# Designing an antibody Fv against a Nocardia MoaD/ThiS family protein

The target is a MoaD/ThiS family protein from Nocardia: MTTVTFTVPPSWNTETPMTELSCEATTVGEALTWFCDRYPVLQKRFMTDDRRIAAWALVCLNHIDVRTLHGLDTPITHPGSEIQLLAALMGG

The starting antibody Fv, numbered sequentially along each chain: VH: QVQLQESGPGLVKPSQTLSLTCSFSGFTEEELDGALGWIRQPSGKGLEWLAYIDGDDETNYNPSLKSRLTISKDTSKNQVSLKITSVTAADTAVYFCARADARGFNYWGQGTLVTVSS VL: DIQMTQSTSSLSASVGDRVTITCRASQRIDRHLAWYQQKPGKAVKLLIYYASLLMSGVPSRFSGSGSGTDYTLTISSLQQEDFATYFCQQAYDETPTFGQGTKLEIK

A model of the two together, with the target as the first chain:
Amino acid sequence: MTTVTFTVPPSWNTETPMTELSCEATTVGEALTWFCDRYPVLQKRFMTDDRRIAAWALVCLNHIDVRTLHGLDTPITHPGSEIQLLAALMGG
Amino acid sequence: QVQLQESGPGLVKPSQTLSLTCSFSGFTEEELDGALGWIRQPSGKGLEWLAYIDGDDETNYNPSLKSRLTISKDTSKNQVSLKITSVTAADTAVYFCARADARGFNYWGQGTLVTVSS
Amino acid sequence: DIQMTQSTSSLSASVGDRVTITCRASQRIDRHLAWYQQKPGKAVKLLIYYASLLMSGVPSRFSGSGSGTDYTLTISSLQQEDFATYFCQQAYDETPTFGQGTKLEIK
Repeated sequence: MTTVTFTVPPSWNTETPMTELSCEATTVGEALTWFCDRYPVLQKRFMTDDRRIAAWALVCLNHIDVRTLHGLDTPITHPGSEIQLLAALMGG
Repeated sequence: QVQLQESGPGLVKPSQTLSLTCSFSGFTEEELDGALGWIRQPSGKGLEWLAYIDGDDETNYNPSLKSRLTISKDTSKNQVSLKITSVTAADTAVYFCARADARGFNYWGQGTLVTVSS
Repeated sequence: DIQMTQSTSSLSASVGDRVTITCRASQRIDRHLAWYQQKPGKAVKLLIYYASLLMSGVPSRFSGSGSGTDYTLTISSLQQEDFATYFCQQAYDETPTFGQGTKLEIK
């Protein structure tokens, strides 16, 4: 288990206050599950109902697109890792 | 493997409606969540985005052309279509079908030339 | 509409050269920028997205950089297969727009 911190678009704070942005996880998928359980109103912005990364979202681990790694199975091995949640403006 | 293939009339007379069809195949379930759309390139010029339709059938059109464009999708035939009304010589271009997601237009067809001429 | 400007329409270089292609947006696009390669007779290929992220299978000699309004595509050691036309495209708003293209020709 490794501590990971989320970076999110600033506009997401206006939908729900976010007081906790760190969790313990071994994979990106575990971290995203924690995030969606903690902030369920935000799930549809970057995850589908069946918990796949949405087409119009970009999820990076330490500035690397997880789609070029192992997707949700990408391991988090370095303490102080960061997950960037980015929404592409094209298509919403 | 993902494939996109455009089909069009080749030659269209001014004032007529241009109809284009794109057949798509080889997409994973995740890839179908993205959008399918149309981009055109007049000879010797840059690329101009026209429209796309996403997995929820929501449409988006280039505002400068919106009144002349209609995009539609027939999932049972794996086709996406574009109509452009009232064509002029300015609509002469190579027309590309493309798929888009958060990364951009990540799959393109080979393009089909449409010439608008009397 | 956000205008994308590639100030150089044509660029000549030799195999092995380092080549830089520039793109400027008419407003800040906050790294929502992609680079494409177009070769005659082939489908257009997305190379780079989010200003600097390489698509899978793109050789590591390709890199992208920039922020705000100014972006660059760099080819660190030009290969024979790299002569093509390169386009930038902004993905910042709901109306994707492209640069005019830069044709890279082998000297």

All structures and binding outcomes here are computed predictions, not laboratory measurements.

## 1. Light-chain Y92H/D93N

Light-chain Y92 and D93, in CDR-L3, only graze target L89. What do histidine and asparagine do in their place?

Prediction: The pair is predicted to be neutral, so the starting design remains the baseline. Contact stays marginal, with both new residues near target M90 and the asparagine also near G91.

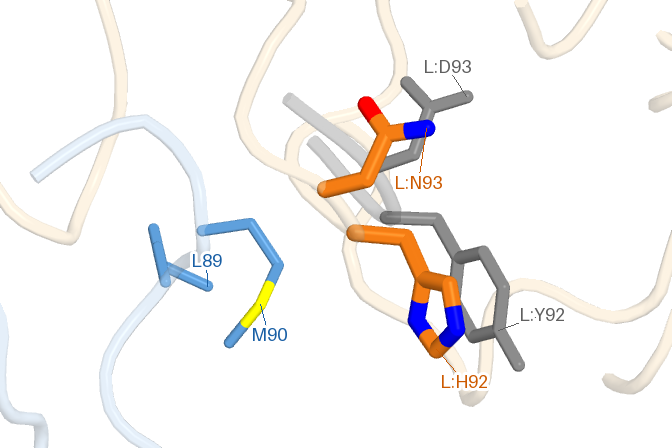
Light-chain Y92H/D93N, with old side chains in gray, new ones in orange, and target L89 and M90 in blue. Dashes in these pictures mark polar contacts in a single prediction; the text follows the consensus of the predictions, so the two can differ.

## 2. Light-chain H32W

Light-chain H32, in CDR-L1, brushes target A87 and A88. How does the larger tryptophan fare?

Prediction: This variant is a better predicted binder and becomes the baseline. The tryptophan lies against target L58, L86, A87 and A88, all nonpolar strand residues, and its broad double ring probably buries surface that histidine leaves open. Elsewhere, heavy-chain E29 gains a salt bridge to target R52.

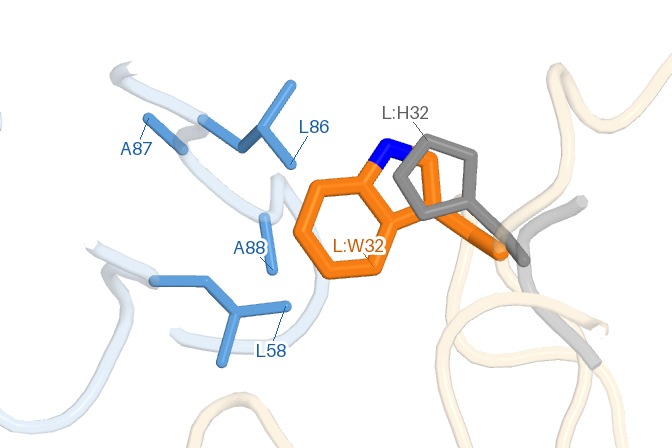
Light-chain H32W with target L58, L86, A87 and A88.

## 3. Light-chain W32H/Y92V

Light-chain W32 covers that nonpolar patch, while Y92 skims target L89 and M90. What if they become histidine and valine?

Prediction: The result is a poorer predicted binder and is set aside. The pose shifts, histidine packs against target L86 alone, and valine has no lasting contact. Salt bridges from heavy-chain E29 and E30 to target R52 and R67 also disappear. Uncovering the patch is a plausible cause, though the valine may contribute.

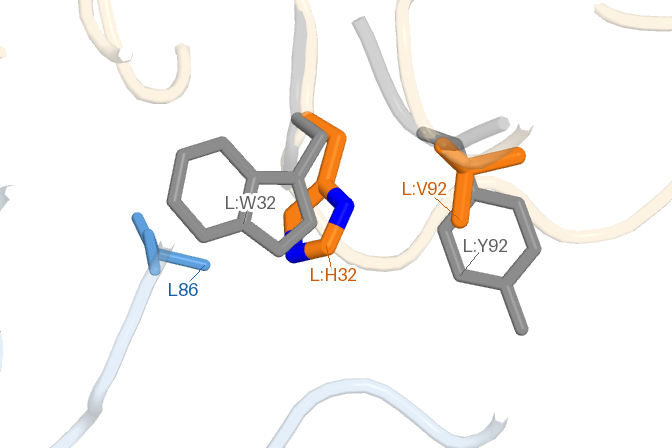
Light-chain W32H/Y92V near target L86, with the old binder overlaid on the new pose.

## 4. Light-chain W32F

Light-chain W32 spans target L58, L86, A87 and A88. What happens with another aromatic residue, phenylalanine?

Prediction: The change is predicted to be strongly deleterious, and tryptophan stays. Phenylalanine holds target A87 and A88 but no longer packs against the leucines. The ring's reach seems to matter, beyond its being aromatic.

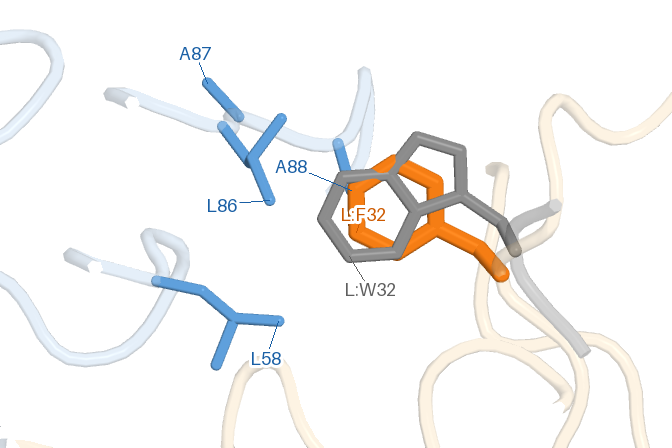
Light-chain W32F beside target L58, L86, A87 and A88.

## 5. Heavy-chain N60M with light-chain Y92S

Heavy-chain N60, in CDR-H2, has no consistent target contact, and light-chain Y92 lightly touches target L89 and M90. What comes of methionine and serine here?

Prediction: Together they are predicted to be neutral, leaving the baseline as it is. Methionine stays off the target and serine just reaches target L89. Heavy-chain E29 loses its salt bridge to target R52 at no apparent cost.

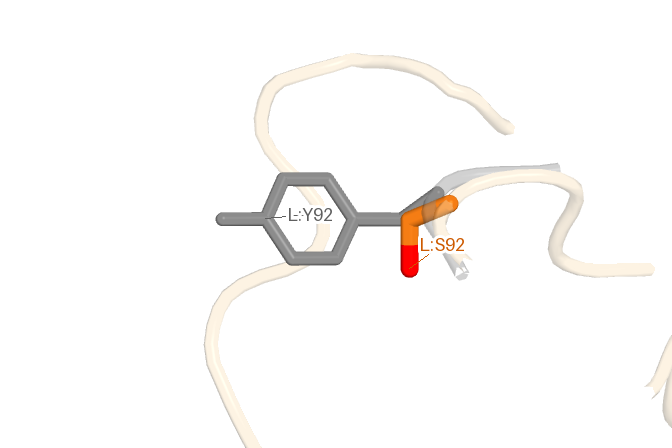
A close-up of light-chain Y92S, with no target residue near enough to draw.

## 6. Heavy-chain G34A

Heavy-chain G34, in CDR-H1, makes glancing contact with target A55. What does adding a methyl group do?

Prediction: It yields a much poorer predicted binder, so glycine is retained. Alanine finds no stable contact, and the pose moves. Heavy-chain E30 switches its salt bridge from target R67 to R52, which heavy-chain E29 releases. The loop may need glycine's small size or its unusual backbone freedom.

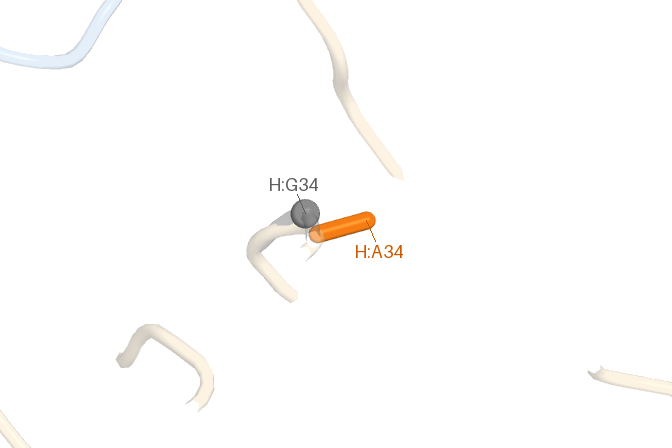
Heavy-chain G34A, with the old binder overlaid on the new pose and no target residue close enough to show.

## 7. Light-chain Y49I/D93F

Light-chain Y49, a framework residue, rests against target L58 and D65 and hydrogen-bonds to the latter. Light-chain D93 grazes target L89 and M90. How do nonpolar replacements fare?

Prediction: The combination is predicted to be deleterious and is dropped. The binder adopts a different pose, in which isoleucine keeps target L58 but loses D65, and phenylalanine has no regular partner. With two changes and a new pose, neither can be singled out.

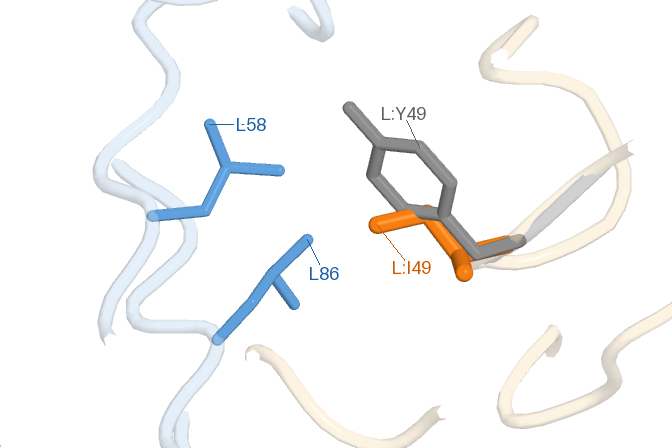
Light-chain Y49I with target L58 and L86, the old binder superimposed on the new pose.

## 8. Heavy-chain E29D/A35K

In CDR-H1, heavy-chain E29 forms a salt bridge with target R52 while lying near the like-charged D50. Heavy-chain A35 sits against target W56. What do a shorter acid and a long lysine bring?

Prediction: This is neither a better nor a poorer predicted binder, and the baseline stands. Aspartate scarcely reaches target R52, while lysine trades the W56 packing for a hydrogen bond to the backbone of target M90. Gains and losses may cancel.

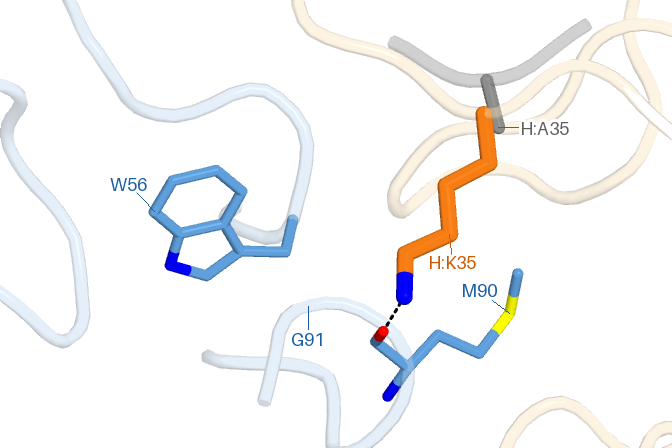
Heavy-chain A35K with target W56, M90 and G91.

## 9. Heavy-chain G55E with light-chain R31N

Neither heavy-chain G55, in CDR-H2, nor light-chain R31, in CDR-L1, is in steady contact with the target. What follows from adding a negative charge and removing a positive one?

Prediction: The pair is predicted to be beneficial, and both changes enter the baseline. Glutamate brushes target W56, and asparagine remains out of contact. Heavy-chain Y52 settles against target M90, while heavy-chain E29 loses its bridge to target R52. These small differences do not clearly explain the gain or show which change supplies it.

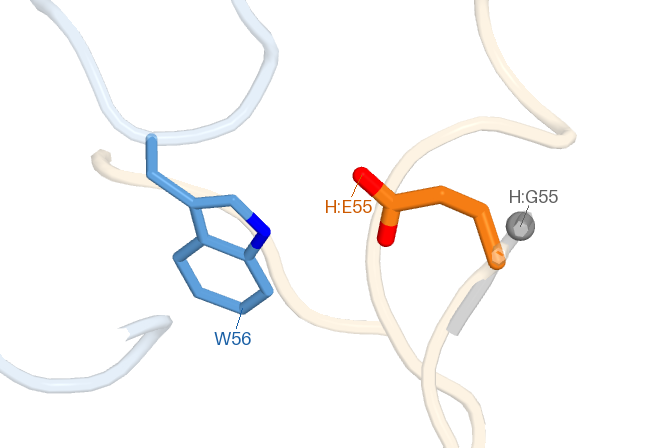
Heavy-chain G55E beside target W56.

## 10. Heavy-chain G34S with light-chain Y92L

Heavy-chain G34 skims target A55 and W56, and light-chain Y92 skims target L89. How do serine and leucine compare?

Prediction: They make a poorer predicted binder and are not kept. Serine faintly touches target A55, leucine does the same at L89, and light-chain P96 loses its packing with target M90. Given the alanine result, replacing glycine is the likelier cause, although this variant does not isolate it.

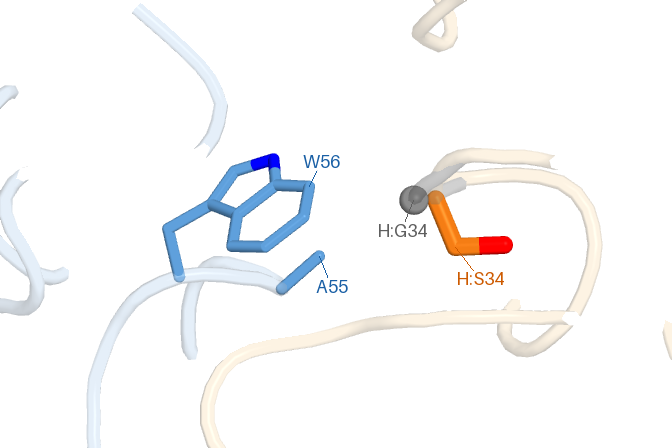
Heavy-chain G34S with target A55 and W56.

## 11. Light-chain W32L/L53M

Light-chain W32 covers target L58, L86, A87 and A88. Light-chain L53, in CDR-L2, loosely borders target L58, C60, H63 and D65. What happens with leucine and methionine, respectively?

Prediction: This variant is a far poorer predicted binder, so the baseline holds. Leucine merely grazes target A87 and A88, and methionine lies against target I64 and D65. Among other rearrangements, heavy-chain Y52 and light-chain P96 stop packing against target M90. Lost coverage of the patch again looks responsible, though methionine may share the blame.

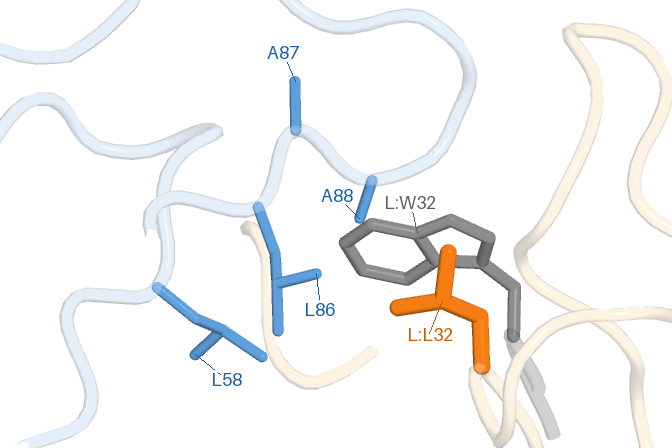
Light-chain W32L with target L58, L86, A87 and A88.

## 12. Heavy-chain A100F with light-chain A91L

Heavy-chain A100, in CDR-H3, just reaches target W56 and M90. Light-chain A91, in CDR-L3, also grazes target M90. What does extra nonpolar bulk do at these sites?

Prediction: The variant is a better predicted binder and takes over as the baseline. Phenylalanine packs against target W56 and L89. Backbone hydrogen bonds now join light-chain L91 to target L89, and light-chain Y92 to target M90 and G91. Heavy-chain R103 no longer sits near the like-charged target R67, while heavy-chain Y52 and light-chain P96 give up packing with target M90.

The larger side chains may fill space and help seat the target's C-terminal tail along CDR-L3, but their contributions cannot be separated.

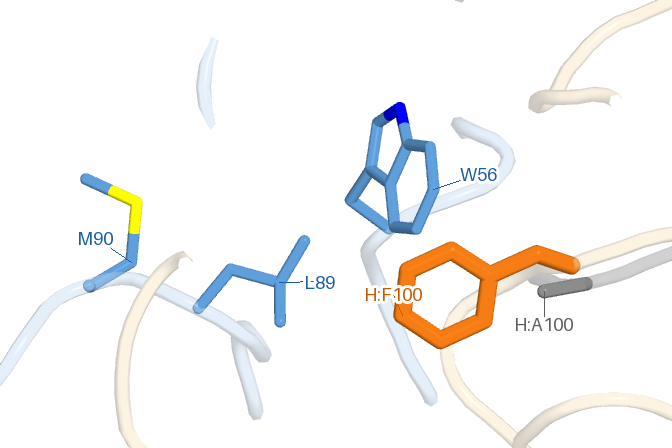
Heavy-chain A100F with target W56, L89 and M90.

## 13. Heavy-chain E29R

Heavy-chain E29 lies close to target D50, and both are negative. What does reversing the binder's charge here do?

Prediction: The reversal is predicted to be neutral and is not adopted. Arginine ends up near the positive target R52, apparently exchanging one repulsion for another.

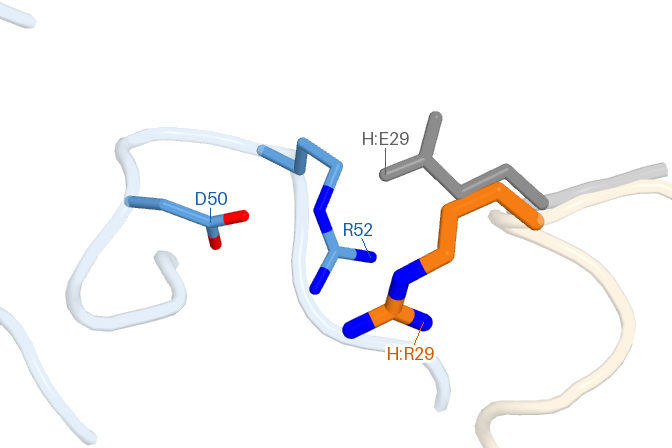
Heavy-chain E29R with target D50 and R52.

## 14. Light-chain E94M

Light-chain E94, in CDR-L3, has slight contact with target L89. How does nonpolar methionine fare beside that leucine?

Prediction: It gives a comparable predicted binder, so glutamate stays. Methionine also only brushes target L89 and probably buries little extra surface.

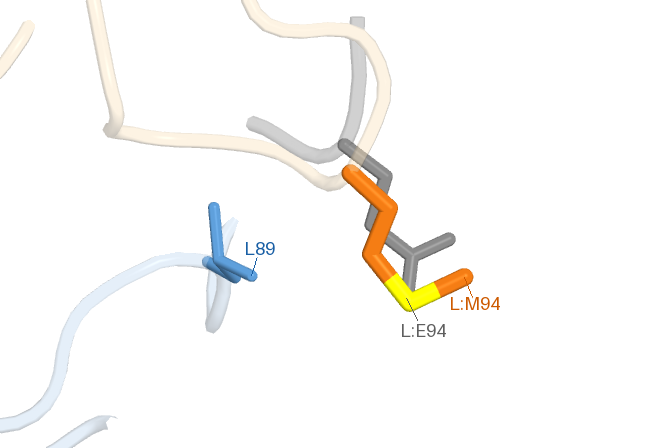
Light-chain E94M beside target L89.

## 15. Light-chain W32H

Light-chain W32 still rests on target L58, L86, A87 and A88. What happens if the original histidine returns to the current baseline?

Prediction: The reversion is predicted to be deleterious, and tryptophan remains. Histidine packs against target A88 only. As the sole change, it supports the idea that covering the whole patch matters even after the gains elsewhere.

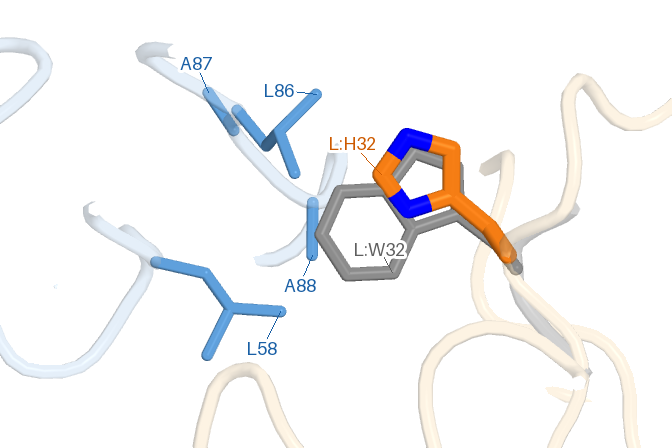
Light-chain W32H with target L58, L86, A87 and A88.

## 16. Light-chain D93S

Light-chain D93 sits at the fringe of target L89 and G91. What does a small, uncharged serine do there?

Prediction: Serine is predicted to be neutral, and the baseline is unchanged. It lightly touches target L89, G91 and G92, while light-chain Y92 loses a hydrogen bond to the backbone of target G91. Neither that bond nor the aspartate's charge appears essential.

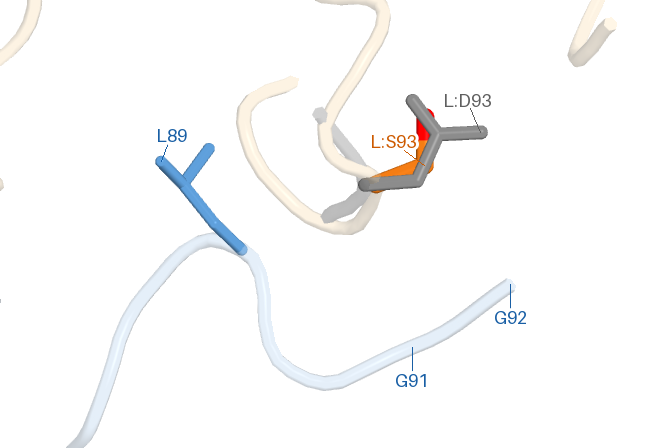
Light-chain D93S with target L89, G91 and G92.

## 17. Heavy-chain E29R/N106D

Heavy-chain E29 neighbors target D50, while heavy-chain N106, in CDR-H3, makes no sustained contact. What if the first turns positive and the second negative?

Prediction: The outcome is a similar predicted binder, and neither change is carried forward. Arginine again lies near the like-charged target R52 and aspartate finds no target partner, so there is probably no new attraction.

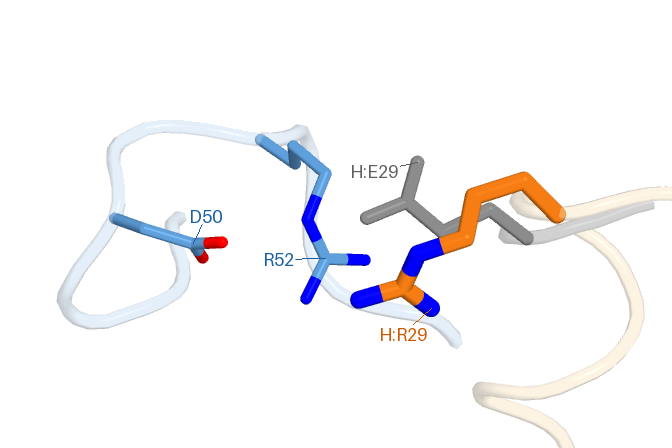
Heavy-chain E29R in this variant, alongside target D50 and R52.

## 18. Light-chain Y49A/E94D

Light-chain Y49 packs against target L58 and D65, with a hydrogen bond to D65. Light-chain E94 grazes target L89. What comes of shortening both?

Prediction: The pair is predicted to be neutral, so the baseline stays. Alanine loses steady contact, and aspartate brushes target M90. Backbone bonds from light-chain L91 and Y92 to target L89 and M90 disappear. Heavy-chain F100 moves from target L89 to M90, and heavy-chain R103 meets the like-charged target R67. The contacts do not explain why these losses are tolerated, but the tyrosine seems dispensable in this setting.

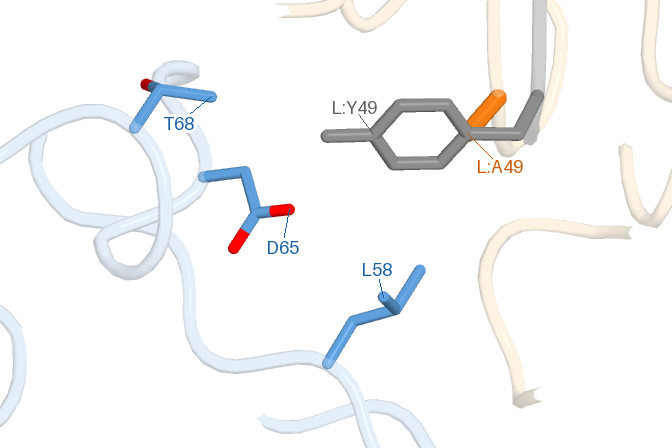
Light-chain Y49A with target L58, D65 and T68.

## The final design

The best design is variant 12, a far better predicted binder than the start, with a confidently modelled interface. It carries heavy-chain G55E/A100F and light-chain R31N/H32W/A91L.

Its sequence: VH: QVQLQESGPGLVKPSQTLSLTCSFSGFTEEELDGALGWIRQPSGKGLEWLAYIDEDDETNYNPSLKSRLTISKDTSKNQVSLKITSVTAADTAVYFCARFDARGFNYWGQGTLVTVSS VL: DIQMTQSTSSLSASVGDRVTITCRASQRIDNWLAWYQQKPGKAVKLLIYYASLLMSGVPSRFSGSGSGTDYTLTISSLQQEDFATYFCQQLYDETPTFGQGTKLEIK

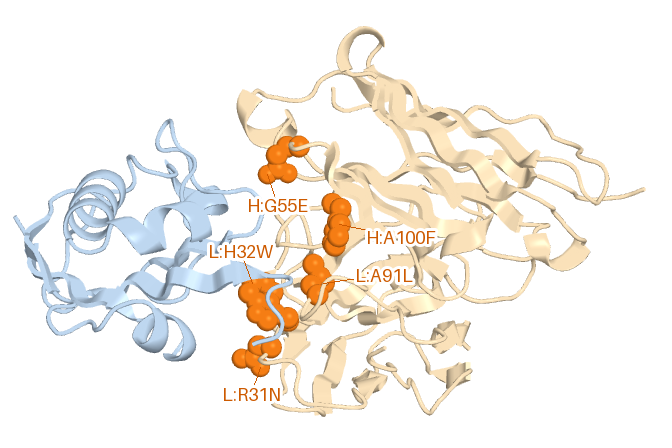
The whole final complex, with the target in pale blue, the binder in pale orange and side chains that differ from the start as orange spheres.

## What this target wants from a binder

The predictions most clearly favor tryptophan at light-chain 32, broad enough to cover target L58, L86, A87 and A88, with light-chain Y50 sharing the leucines. They also favor large nonpolar residues at heavy-chain 100 and light-chain 91, tested only together. With that pair, heavy-chain F100 meets target W56 and L89, and CDR-L3 hydrogen-bonds along the target's tail. Heavy-chain E55 and light-chain N31 are likewise favored as a pair, with the glutamate hydrogen-bonding to target W56 in the final model.

That model also has salt bridges from heavy-chain E30 and D33 to target R67 and R52, and heavy-chain A102 tucked against target A55 through L58. These binder positions, like light-chain Y50, are never varied, so their importance is inferred from contacts alone.

The predictions argue against smaller residues at light-chain 32 and against replacing glycine at heavy-chain 34. They show no reward for the side chains tried at light-chain 92 to 94, or for reversing the charge at heavy-chain 29, where target D50 and R52 offer a like-charged neighbor to either sign.